Researcher: The target is a YgiT-type zinc finger domain-containing protein from Eubacteriales.

Target sequence: MCMYCKNDKYKESTTTHVVNYKNCIIVVKNVPCLECEQCGEKYYSDAVVEKLERIVESVKKLMQEIAVVDYAMTA

Starting antibody Fv, numbered sequentially along each chain: VH: QVQLQESGAGLVKPSETLSLTCGVAGGSVSFRTWSWIRQPPGKGLEWIGEINFFGNTHYNPSLKSRVTISVDTSKSQFSLKLSSVTAADTAVYYCARVLSADPGGRGLGYWGQGTLVTVSS VL: DIQMTQSPSILSASVGDRVTITCRASQSISHYLAWYQQKPGKAPTLVIYDASTLQSGVPSRFSGTESGTEFTLTISSLQPDDFATYYCQQHYSLPWTFGQGTKLEIK

Co-folded model of the target and the binder:
Amino acid sequence: MCMYCKNDKYKESTTTHVVNYKNCIIVVKNVPCLECEQCGEKYYSDAVVEKLERIVESVKKLMQEIAVVDYAMTA
Amino acid sequence: QVQLQESGAGLVKPSETLSLTCGVAGGSVSFRTWSWIRQPPGKGLEWIGEINFFGNTHYNPSLKSRVTISVDTSKSQFSLKLSSVTAADTAVYYCARVLSADPGGRGLGYWGQGTLVTVSS
Amino acid sequence: DIQMTQSPSILSASVGDRVTITCRASQSISHYLAWYQQKPGKAPTLVIYDASTLQSGVPSRFSGTESGTEFTLTISSLQPDDFATYYCQQHYSLPWTFGQGTKLEIK
């Protein structure tokens, strides 16, 4: 149930997430999310968050100023 | 293994701004919802507010005009500012992480140790 | 704001007892309720979320139930480590309000 509008219906969607980390900008494309059908609020599942954390940690090791990756990459 | 640690001045003068930082270790600040909670000595718990990873903030209406919560992903920290403090703001302040990122499982699963802030002239 | 009223305020019990602590919401909150344990000088720790789901690492002697707007935390056989103050918190509607607490003391 949506925390703000109490609607219980979500649509599956994707979003682009940008992380600023010290000397690196990391852009993760096509991140799966749930979007509240009534108010449009977006949520990640815990599994998605865990994978995002792994992707960001592995990309930080490349020591690039900017990295653009797809969520589908194996991390 | 997420670990939270509050830091900041333990003594604040009336009418000034209370400023605290929560350091996050063993996990990422980037993809979670972070909360501040306070407890006056010998009393119960009060939720102050939260910030999610989209940058959306929600504050307790009783404090709304005085509260600012922000995240610094480069330092793995999030912070609390409470302006125009009075003696009523004396409390132990806790930072916490909401357990789950999805709309279910909404408990405060990880807490810092707490830090006492005294408002006194 | 949704008010959460705990009872009793103080509960005296002995090791091995079965105890119950009650939290009543001022309106329907569905299953959006958490229970916390707090020992003196320490931060609260999450015991139960979503009314009845045990947090990881919490002993199975803890359980939660709900009926309407009344929520119950049960400890089936008290251990020395369980003497603490317990708080409920609703997460149905902002602001996320806590109950006033129940102190569980050794008899």
């Amino acid at each position: 149930m949506c925390m703000y509008c109490k609607n219980d219906k979500y649509k599956e969607s994707t979003t682009t997430h940008v992380v600023n980390y010290k000397n690196c900008i990391i852009v993760v494309k096509n991140v799966p999310c749930l979007e509240c059908e009534q108010c449009g609020e977006k949520y990640y599942s815990d599994a998605v968050v865990e994978k995002l954390e792994r992707i960001v940690e592995s990309v930080k090791k490349l020591m690039q100023e900017i990295a653009v990756v797809d969520y589908a990459m194996t991390a | 293994q997420v670990q939270l640690q509050e830091s900041g001045a333990g003594l604040v003068k009336p009418s000034e701004t209370l400023s605290l930082t929560c350091g996050v270790a063993g996990g990422s600040v980037s993809f979670r919802t972070w909360s501040w909670i306070r407890q006056p000595p010998g009393k119960g718990l009060e939720w102050i507010g939260e910030i999610n990873f989209f940058g959306n903030t929600h504050y307790n209406p009783s404090l709304k005009s005085r509260v600012t919560i922000s995240v610094d992903t480069s330092k793995s920290q999030f912070s609390l500012k409470l302006s125009s403090v009075t003696a009523a703001d004396t409390a132990v302040y806790y930072c916490a992480r909401v357990l789950s990122a999805d709309p279910g499982g909404r408990g405060l699963g990880y807490w810092g140790q707490g830090t006492l802030v005294t408002v006194s002239s | 704001d949704i008010q959460m009223t705990q009872s009793p305020s103080i509960l005296s019990a002995s090791v091995g007892d079965r105890v119950t602590i009650t939290c009543r919401a001022s309106q329907s909150i569905s299953h959006y309720l958490a229970w916390y344990q707090q020992k003196p000088g320490k931060a609260p720790t999450l015991v139960i979320y979503d009314a009845s789901t045990l947090q990881s690492g919490v002993p199975s002697r803890f359980s939660g139930t709900e009926s309407g707007t009344e929520f119950t935390l049960t400890i089936s056989s008290l251990q020395p480590d369980d003497f603490a103050t317990y708080y409920c918190q609703q997460h149905y509607s902002l602001p996320w309000t806590f109950g006033q607490g129940t102190k569980l003391e050794i008899k």

All structures and outcomes here are computed predictions, plausible but not confirmed by measurement.

Can I order VH Phe31Arg without worrying about losing binding?

Modeller: No, binding is predicted to drop. VH Phe31, in CDR-H1, nestles among target His17, Val19, Val49, Leu52, Glu53 and Val56, a largely hydrophobic patch between a strand and a helix. Arginine reaches only Val49 and Glu53 there, and VH Thr73 loses its hydrogen bond to the backbone of target Asn20. A charged group probably suits this greasy surface poorly. The starting design remains the baseline.

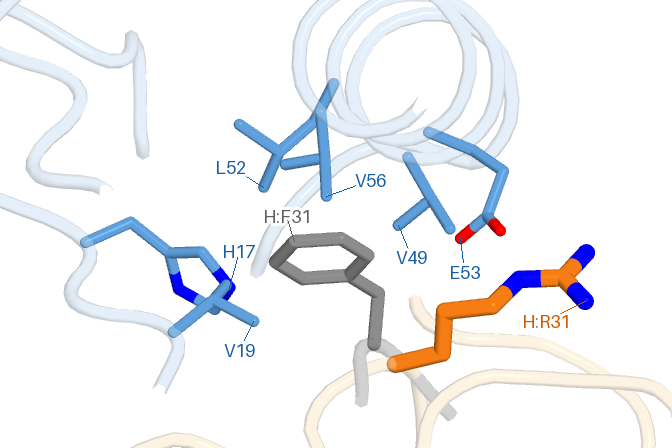
VH Phe31Arg, with the old side chain in gray, the new one in orange, and target His17, Val19, Val49, Leu52, Glu53 and Val56 in blue. Each close-up shows one of several predicted models, with close polar atoms joined by dashes; the description keeps to bonds found in a majority of the models.

Researcher: Quick sanity check on VH Val98Arg: gain, loss, or wash?

Modeller: A predicted gain. Valine at this CDR-H3 position has no lasting contact with the target, whereas arginine lies against target Met3 and hydrogen-bonds to target Tyr4. The VH Ser28 backbone also gains a hydrogen bond to target Glu53, although VH Asp102 loses its backbone bond with target Tyr44 and VH Arg106 leaves target Met3. The benefit need not come from arginine's own contacts, since a longer side chain may also seat the loop differently. This candidate becomes the baseline.

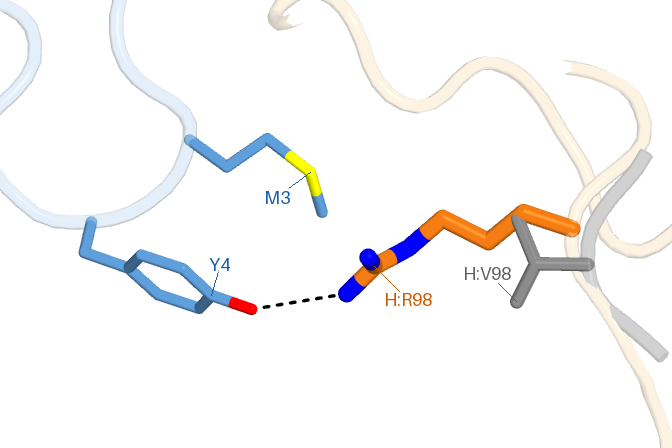
VH Val98Arg beside target Met3 and Tyr4.

Researcher: Is the VH His58Tyr candidate better, worse, or the same as the baseline for binding the target?

Modeller: The same, by prediction. Either ring at this CDR-H2 position rests against target Tyr4, and the larger tyrosine finds no new partner. The two seem to do the same job, so the baseline keeps histidine.

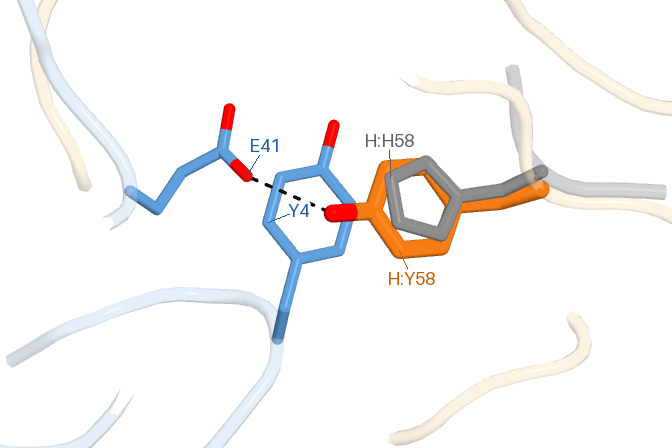
VH His58Tyr with target Tyr4 and Glu41.

Researcher: Can I order VH Asp102Glu without risking binding?

Modeller: Yes, binding is expected to hold steady. The longer CDR-H3 side chain reaches target Ser45 and Asp46 and hydrogen-bonds to the latter's backbone, but its negative charge still sits near that acid. VH Arg32 switches its salt bridge from target Asp46 to Glu53, and VH Ser28 loses its bond to that glutamate. The gains and losses plausibly cancel, and the baseline stays.

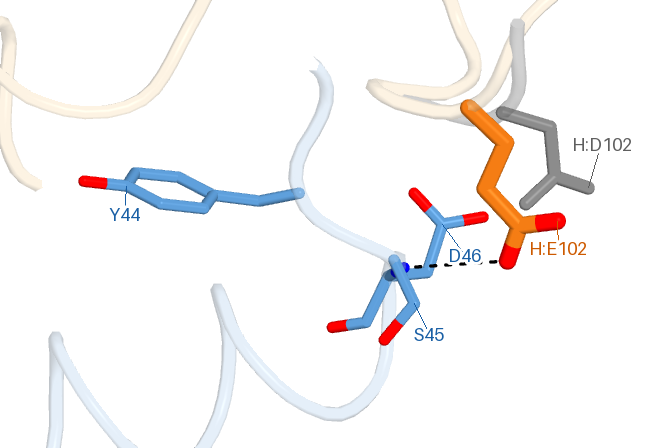
VH Asp102Glu with target Tyr44, Ser45 and Asp46.

Researcher: VH Ala101His: gain, loss, or wash?

Modeller: A predicted loss. This CDR-H3 residue hydrogen-bonds to target Asp46 through its backbone, and histidine keeps that bond while adding nothing. Meanwhile VH Phe31 loses touch with target Val49, VH Ser74 leaves target Tyr21, and VH Arg32 trades target Asp46 for Glu53. I infer that the bulky ring disturbs the surrounding fit. Alanine stays.

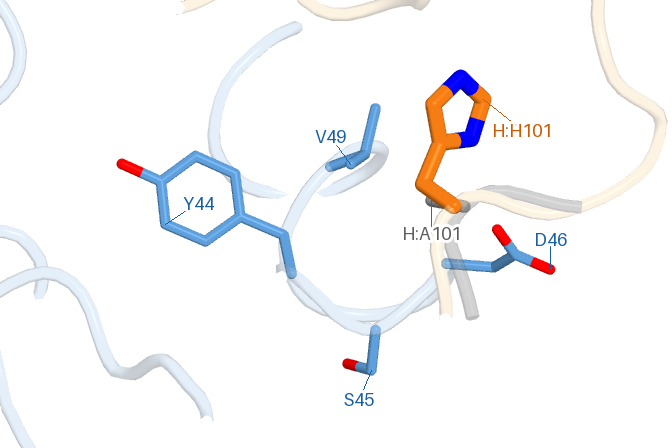
VH Ala101His with target Tyr44, Ser45, Asp46 and Val49.

Researcher: Is VH Arg98Leu better, worse, or the same as the baseline?

Modeller: About the same in predicted binding. Leucine gives up arginine's contacts with target Met3 and Tyr4, but VL Leu94 now meets that methionine and VH His58 hydrogen-bonds to that tyrosine. Farther off, VH Ser28 loses target Glu53 and VH Phe31 loses target Val49. Arginine's direct contacts therefore look replaceable, and they don't fully explain its advantage over valine. The baseline retains arginine.

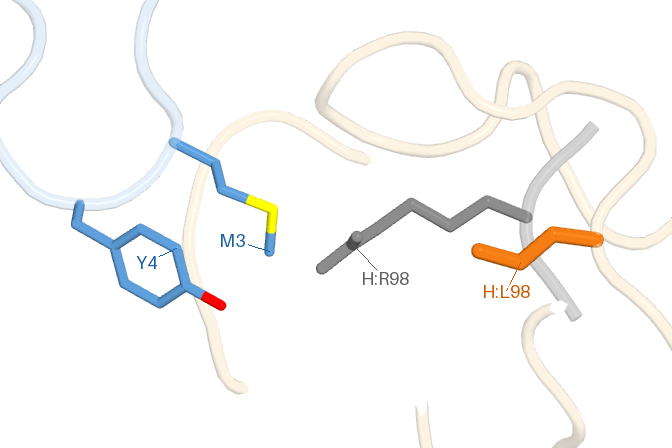
VH Arg98Leu beside target Met3 and Tyr4.

Researcher: Can I order VH Gly104Asn without losing binding?

Modeller: Yes, predicted binding holds steady. Glycine here in CDR-H3 only grazes target Met1 and Met3. Asparagine settles against target Met3, as does VL Leu94, while VH Arg98 lets go of it. That looks like an exchange of partners around the methionine with no net benefit, so the baseline is unchanged.

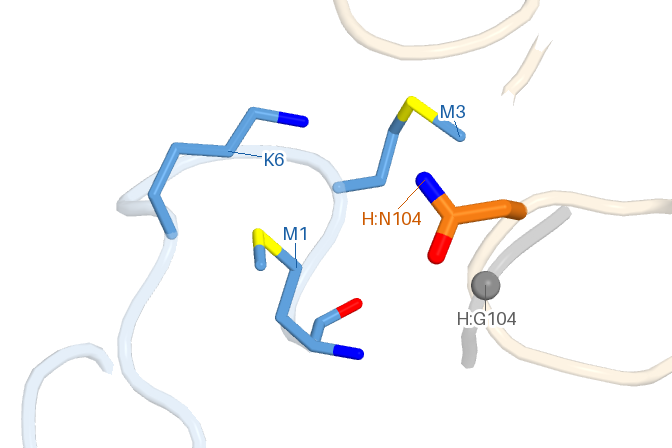
VH Gly104Asn with target Met1, Met3 and Lys6.

Researcher: Quick check on VH Phe31Trp: gain, loss, or wash?

Modeller: A loss, as modelled. Tryptophan touches the same target residues as phenylalanine, so its own contacts don't explain the drop. Elsewhere, VH Ser28 no longer rests against target Glu53, and VH Ser74 parts from target Lys22. The larger ring may fit the patch only by nudging other parts of the binder away. Phenylalanine stays.

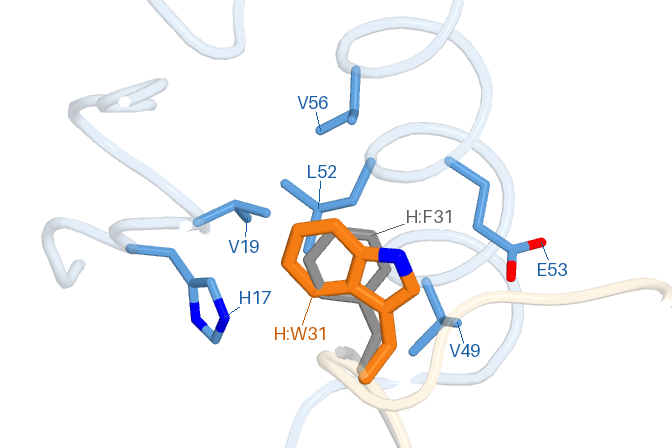
VH Phe31Trp among target His17, Val19, Val49, Leu52, Glu53 and Val56.

Researcher: How does VH Ala101Leu compare with the baseline: better, worse, or the same?

Modeller: Worse, by prediction. Leucine preserves the backbone bond to target Asp46 and adds a hydrophobic contact with target Val49. However, VH Ser28 loses its bond to target Glu53, VH Ser74 leaves target Tyr21, and VL Tyr32 leaves target Met1. As with histidine, extra bulk here seems to carry a cost elsewhere in the interface. The baseline keeps alanine.

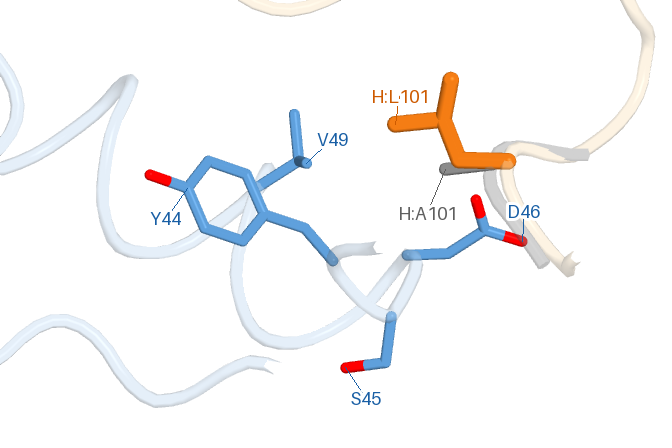
VH Ala101Leu with target Tyr44, Ser45, Asp46 and Val49.

Researcher: Can I order VH Phe31Ile without worrying about binding?

Modeller: Yes, binding is expected to stay about level. Isoleucine keeps the target's helical residues Val49, Leu52, Glu53 and Val56, though it misses His17 and Val19 on the strand. Among other shifts, VL Leu94 gains target Met3 and VH Glu50 loses its bond to target Tyr4. Together with arginine and tryptophan, this suggests the patch favors a medium-sized hydrophobic side chain, aromatic or not. The baseline keeps phenylalanine.

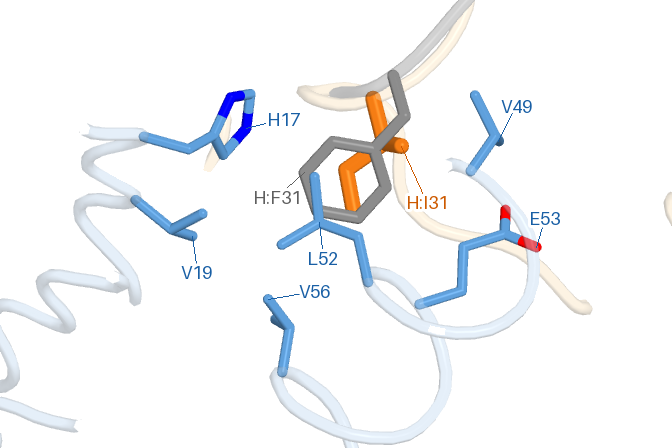
VH Phe31Ile among target His17, Val19, Val49, Leu52, Glu53 and Val56.

Researcher: Is VH Arg32Lys a gain, a loss, or a wash?

Modeller: A predicted loss. In the baseline, this CDR-H1 arginine forms a salt bridge with target Asp46 and leans on target Val49. Lysine gives up both and pairs with target Glu53, from which VH Ser28 detaches. Arginine makes the same salt-bridge switch in some neutral candidates, so the switch alone is unlikely to be the cause. Its broad, flat guanidinium group may provide a fit that lysine cannot. Arginine stays.

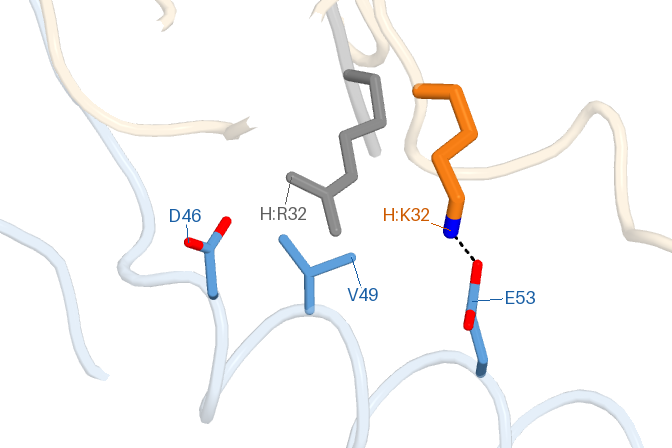
VH Arg32Lys with target Asp46, Val49 and Glu53.

Researcher: Is the VH Ala101Ser candidate better, worse, or the same?

Modeller: The same, as computed. Serine keeps the backbone bond to target Asp46, and its hydroxyl adds hydrogen bonds to that side chain and to the backbones of target Tyr44 and Asp46. These may only repay the cost of taking the hydroxyl out of water. Small size appears to matter most here, and alanine remains in the baseline.

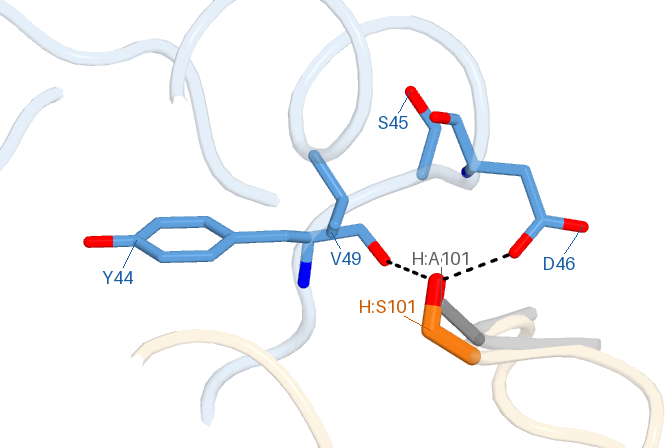
VH Ala101Ser with target Tyr44, Ser45, Asp46 and Val49.

Researcher: Can I order VL Ser93Thr and expect to keep binding?

Modeller: Yes, binding is predicted to hold. Serine and threonine at this CDR-L3 position both just brush target Lys6, and the added methyl group appears to find nothing to engage. The substitution is not carried forward.

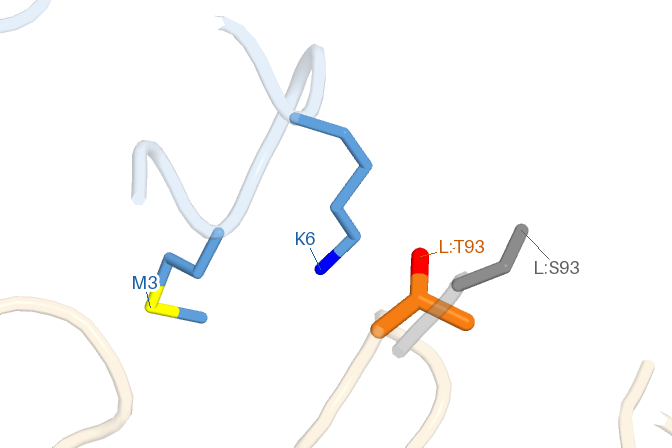
VL Ser93Thr with target Met3 and Lys6.

Researcher: Quick sanity check on VL Leu94Phe: gain, loss, or wash?

Modeller: A predicted wash. Leucine in CDR-L3 sits against target Tyr4, while phenylalanine contacts target Met3 instead. VH Arg32 gains a salt bridge with target Glu53, but VH Ser28, Glu50 and Asn52 lose hydrogen bonds to target Glu53, Tyr4 and Glu41, respectively. One hydrophobic partner seems about as useful as the other. Leucine stays.

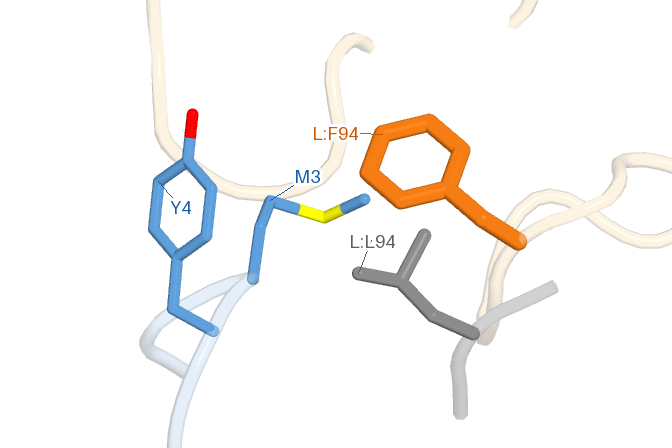
VL Leu94Phe beside target Met3 and Tyr4.

Researcher: Is VH Gly104Asp better, worse, or the same as the baseline?

Modeller: Better, by prediction. Where glycine made only glancing contact, aspartate hydrogen-bonds to the backbone of target Met1. VH Arg106 and VL Tyr32 also gain bonds to that backbone, and VH Arg106 returns to target Met3, although VH Pro103 loses target Tyr10. Since the similarly sized asparagine makes no clear difference, the negative charge probably matters, perhaps by organizing this cluster around the target's amino terminus. This candidate becomes the baseline, with VH Arg98 retained.

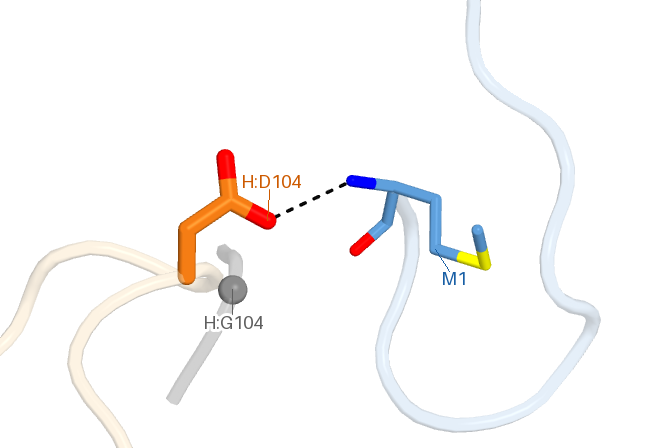
VH Gly104Asp beside target Met1.

Researcher: Can I order VH Gly105His without worrying about losing binding?

Modeller: Yes, binding is predicted to improve. Neither residue at this CDR-H3 position holds a stable contact with the target, so direct contacts don't explain the gain. Nearby VH Pro103 does pick up target Met3, and replacing a flexible glycine may favor a loop shape that suits the site. Histidine joins the baseline.

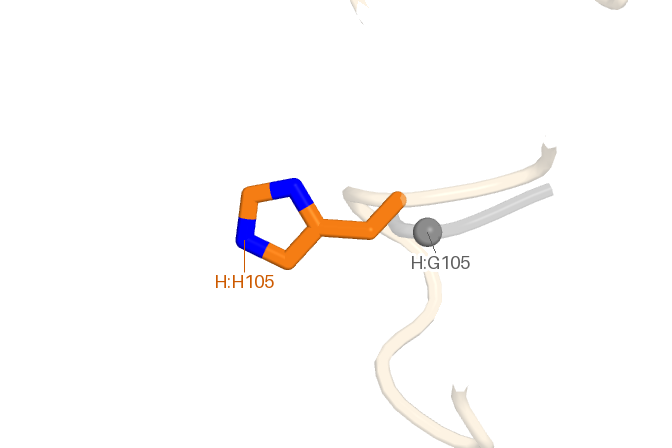
VH Gly105His, with no target residue close enough to be drawn.

Researcher: VH Phe31Arg on this baseline: gain, loss, or wash?

Modeller: A predicted loss. Of the patch that phenylalanine covers, arginine keeps only target His17. VH Phe53 picks up target Val49, but VH Ser28, Ser30 and Ser74 lose hydrogen bonds to target Glu53, His17 and Lys22, respectively. The CDR-H3 substitutions apparently don't relieve the need for hydrophobic packing here. The baseline stands.

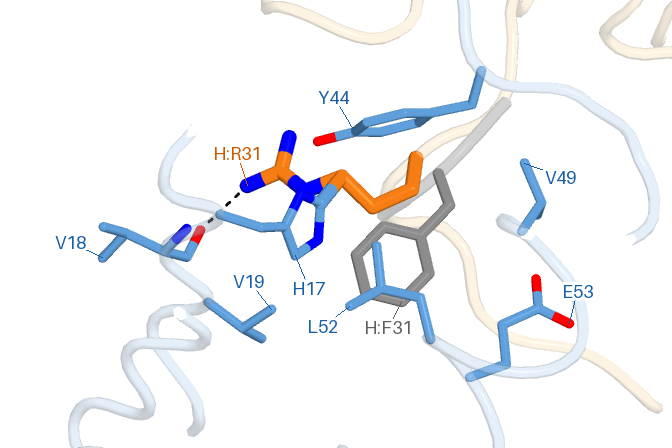
VH Phe31Arg with target His17, Val18, Val19, Tyr44, Val49, Leu52 and Glu53.

Researcher: Is VH Phe53Pro better, worse, or the same for binding the target?

Modeller: Better, as modelled. Phenylalanine in CDR-H2 touches target His17 and Tyr44, and proline keeps only the tyrosine. VH Ala101 gains packing against target Asp46, while VH Ser74 loses its bond to the backbone of target Lys22. Those contacts don't clearly account for the improvement. Proline may stiffen the loop, or its smaller size may let neighbors settle closer. This candidate becomes the baseline.

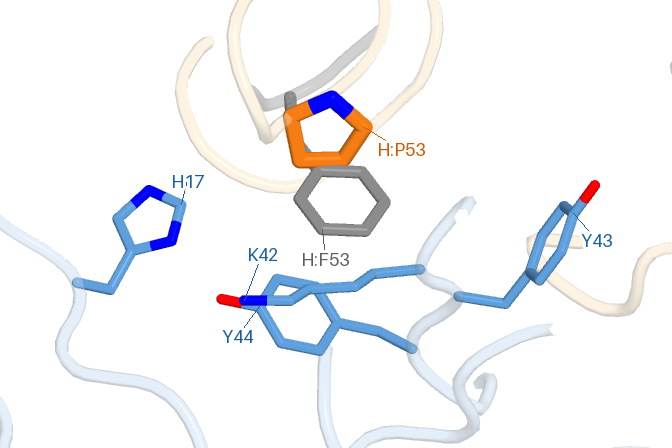
VH Phe53Pro with target His17, Lys42, Tyr43 and Tyr44.

Researcher: Which design is best overall?

Modeller: The one carrying VH Phe53Pro, Val98Arg, Gly104Asp and Gly105His, with VL unchanged. It is predicted to bind far better than the start, and its interface is modelled with confidence.

Its sequence: VH: QVQLQESGAGLVKPSETLSLTCGVAGGSVSFRTWSWIRQPPGKGLEWIGEINPFGNTHYNPSLKSRVTISVDTSKSQFSLKLSSVTAADTAVYYCARRLSADPDHRGLGYWGQGTLVTVSS VL: DIQMTQSPSILSASVGDRVTITCRASQSISHYLAWYQQKPGKAPTLVIYDASTLQSGVPSRFSGTESGTEFTLTISSLQPDDFATYYCQQHYSLPWTFGQGTKLEIK

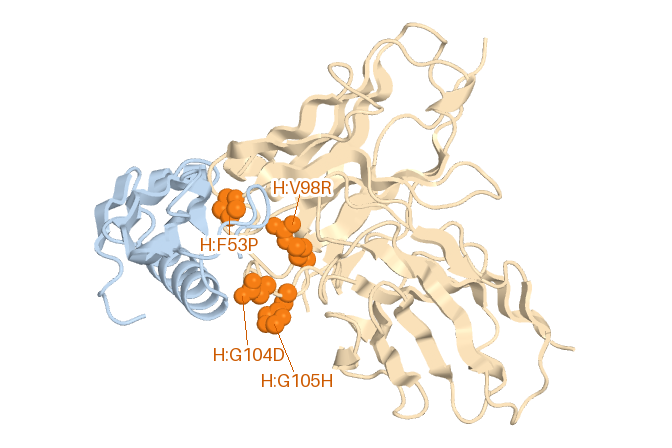
The whole final complex, with the target in pale blue, the binder in pale orange, and the side chains that differ from the start as orange spheres.

Researcher: What does this target want from a binder?

Modeller: The predictions favor a medium-sized hydrophobic side chain at VH 31, phenylalanine or isoleucine, against the patch around target Val49, Leu52 and Val56. Around target Asp46, they favor arginine at VH 32 and a small residue, alanine or serine, at VH 101, where the backbone supplies a hydrogen bond.

At the target's amino-terminal loop, they favor aspartate at VH 104 to engage the backbone of target Met1, and arginine or leucine over valine at VH 98. Packing around target Met3 and Tyr4 is more forgiving, accepting histidine or tyrosine at VH 58 and leucine or phenylalanine at VL 94. Proline at VH 53 and histidine at VH 105 are also favored, possibly for their effects on loop shape.

The predictions argue against arginine or the oversized tryptophan at VH 31, lysine at VH 32, and bulky side chains at VH 101, even one that gains a contact of its own.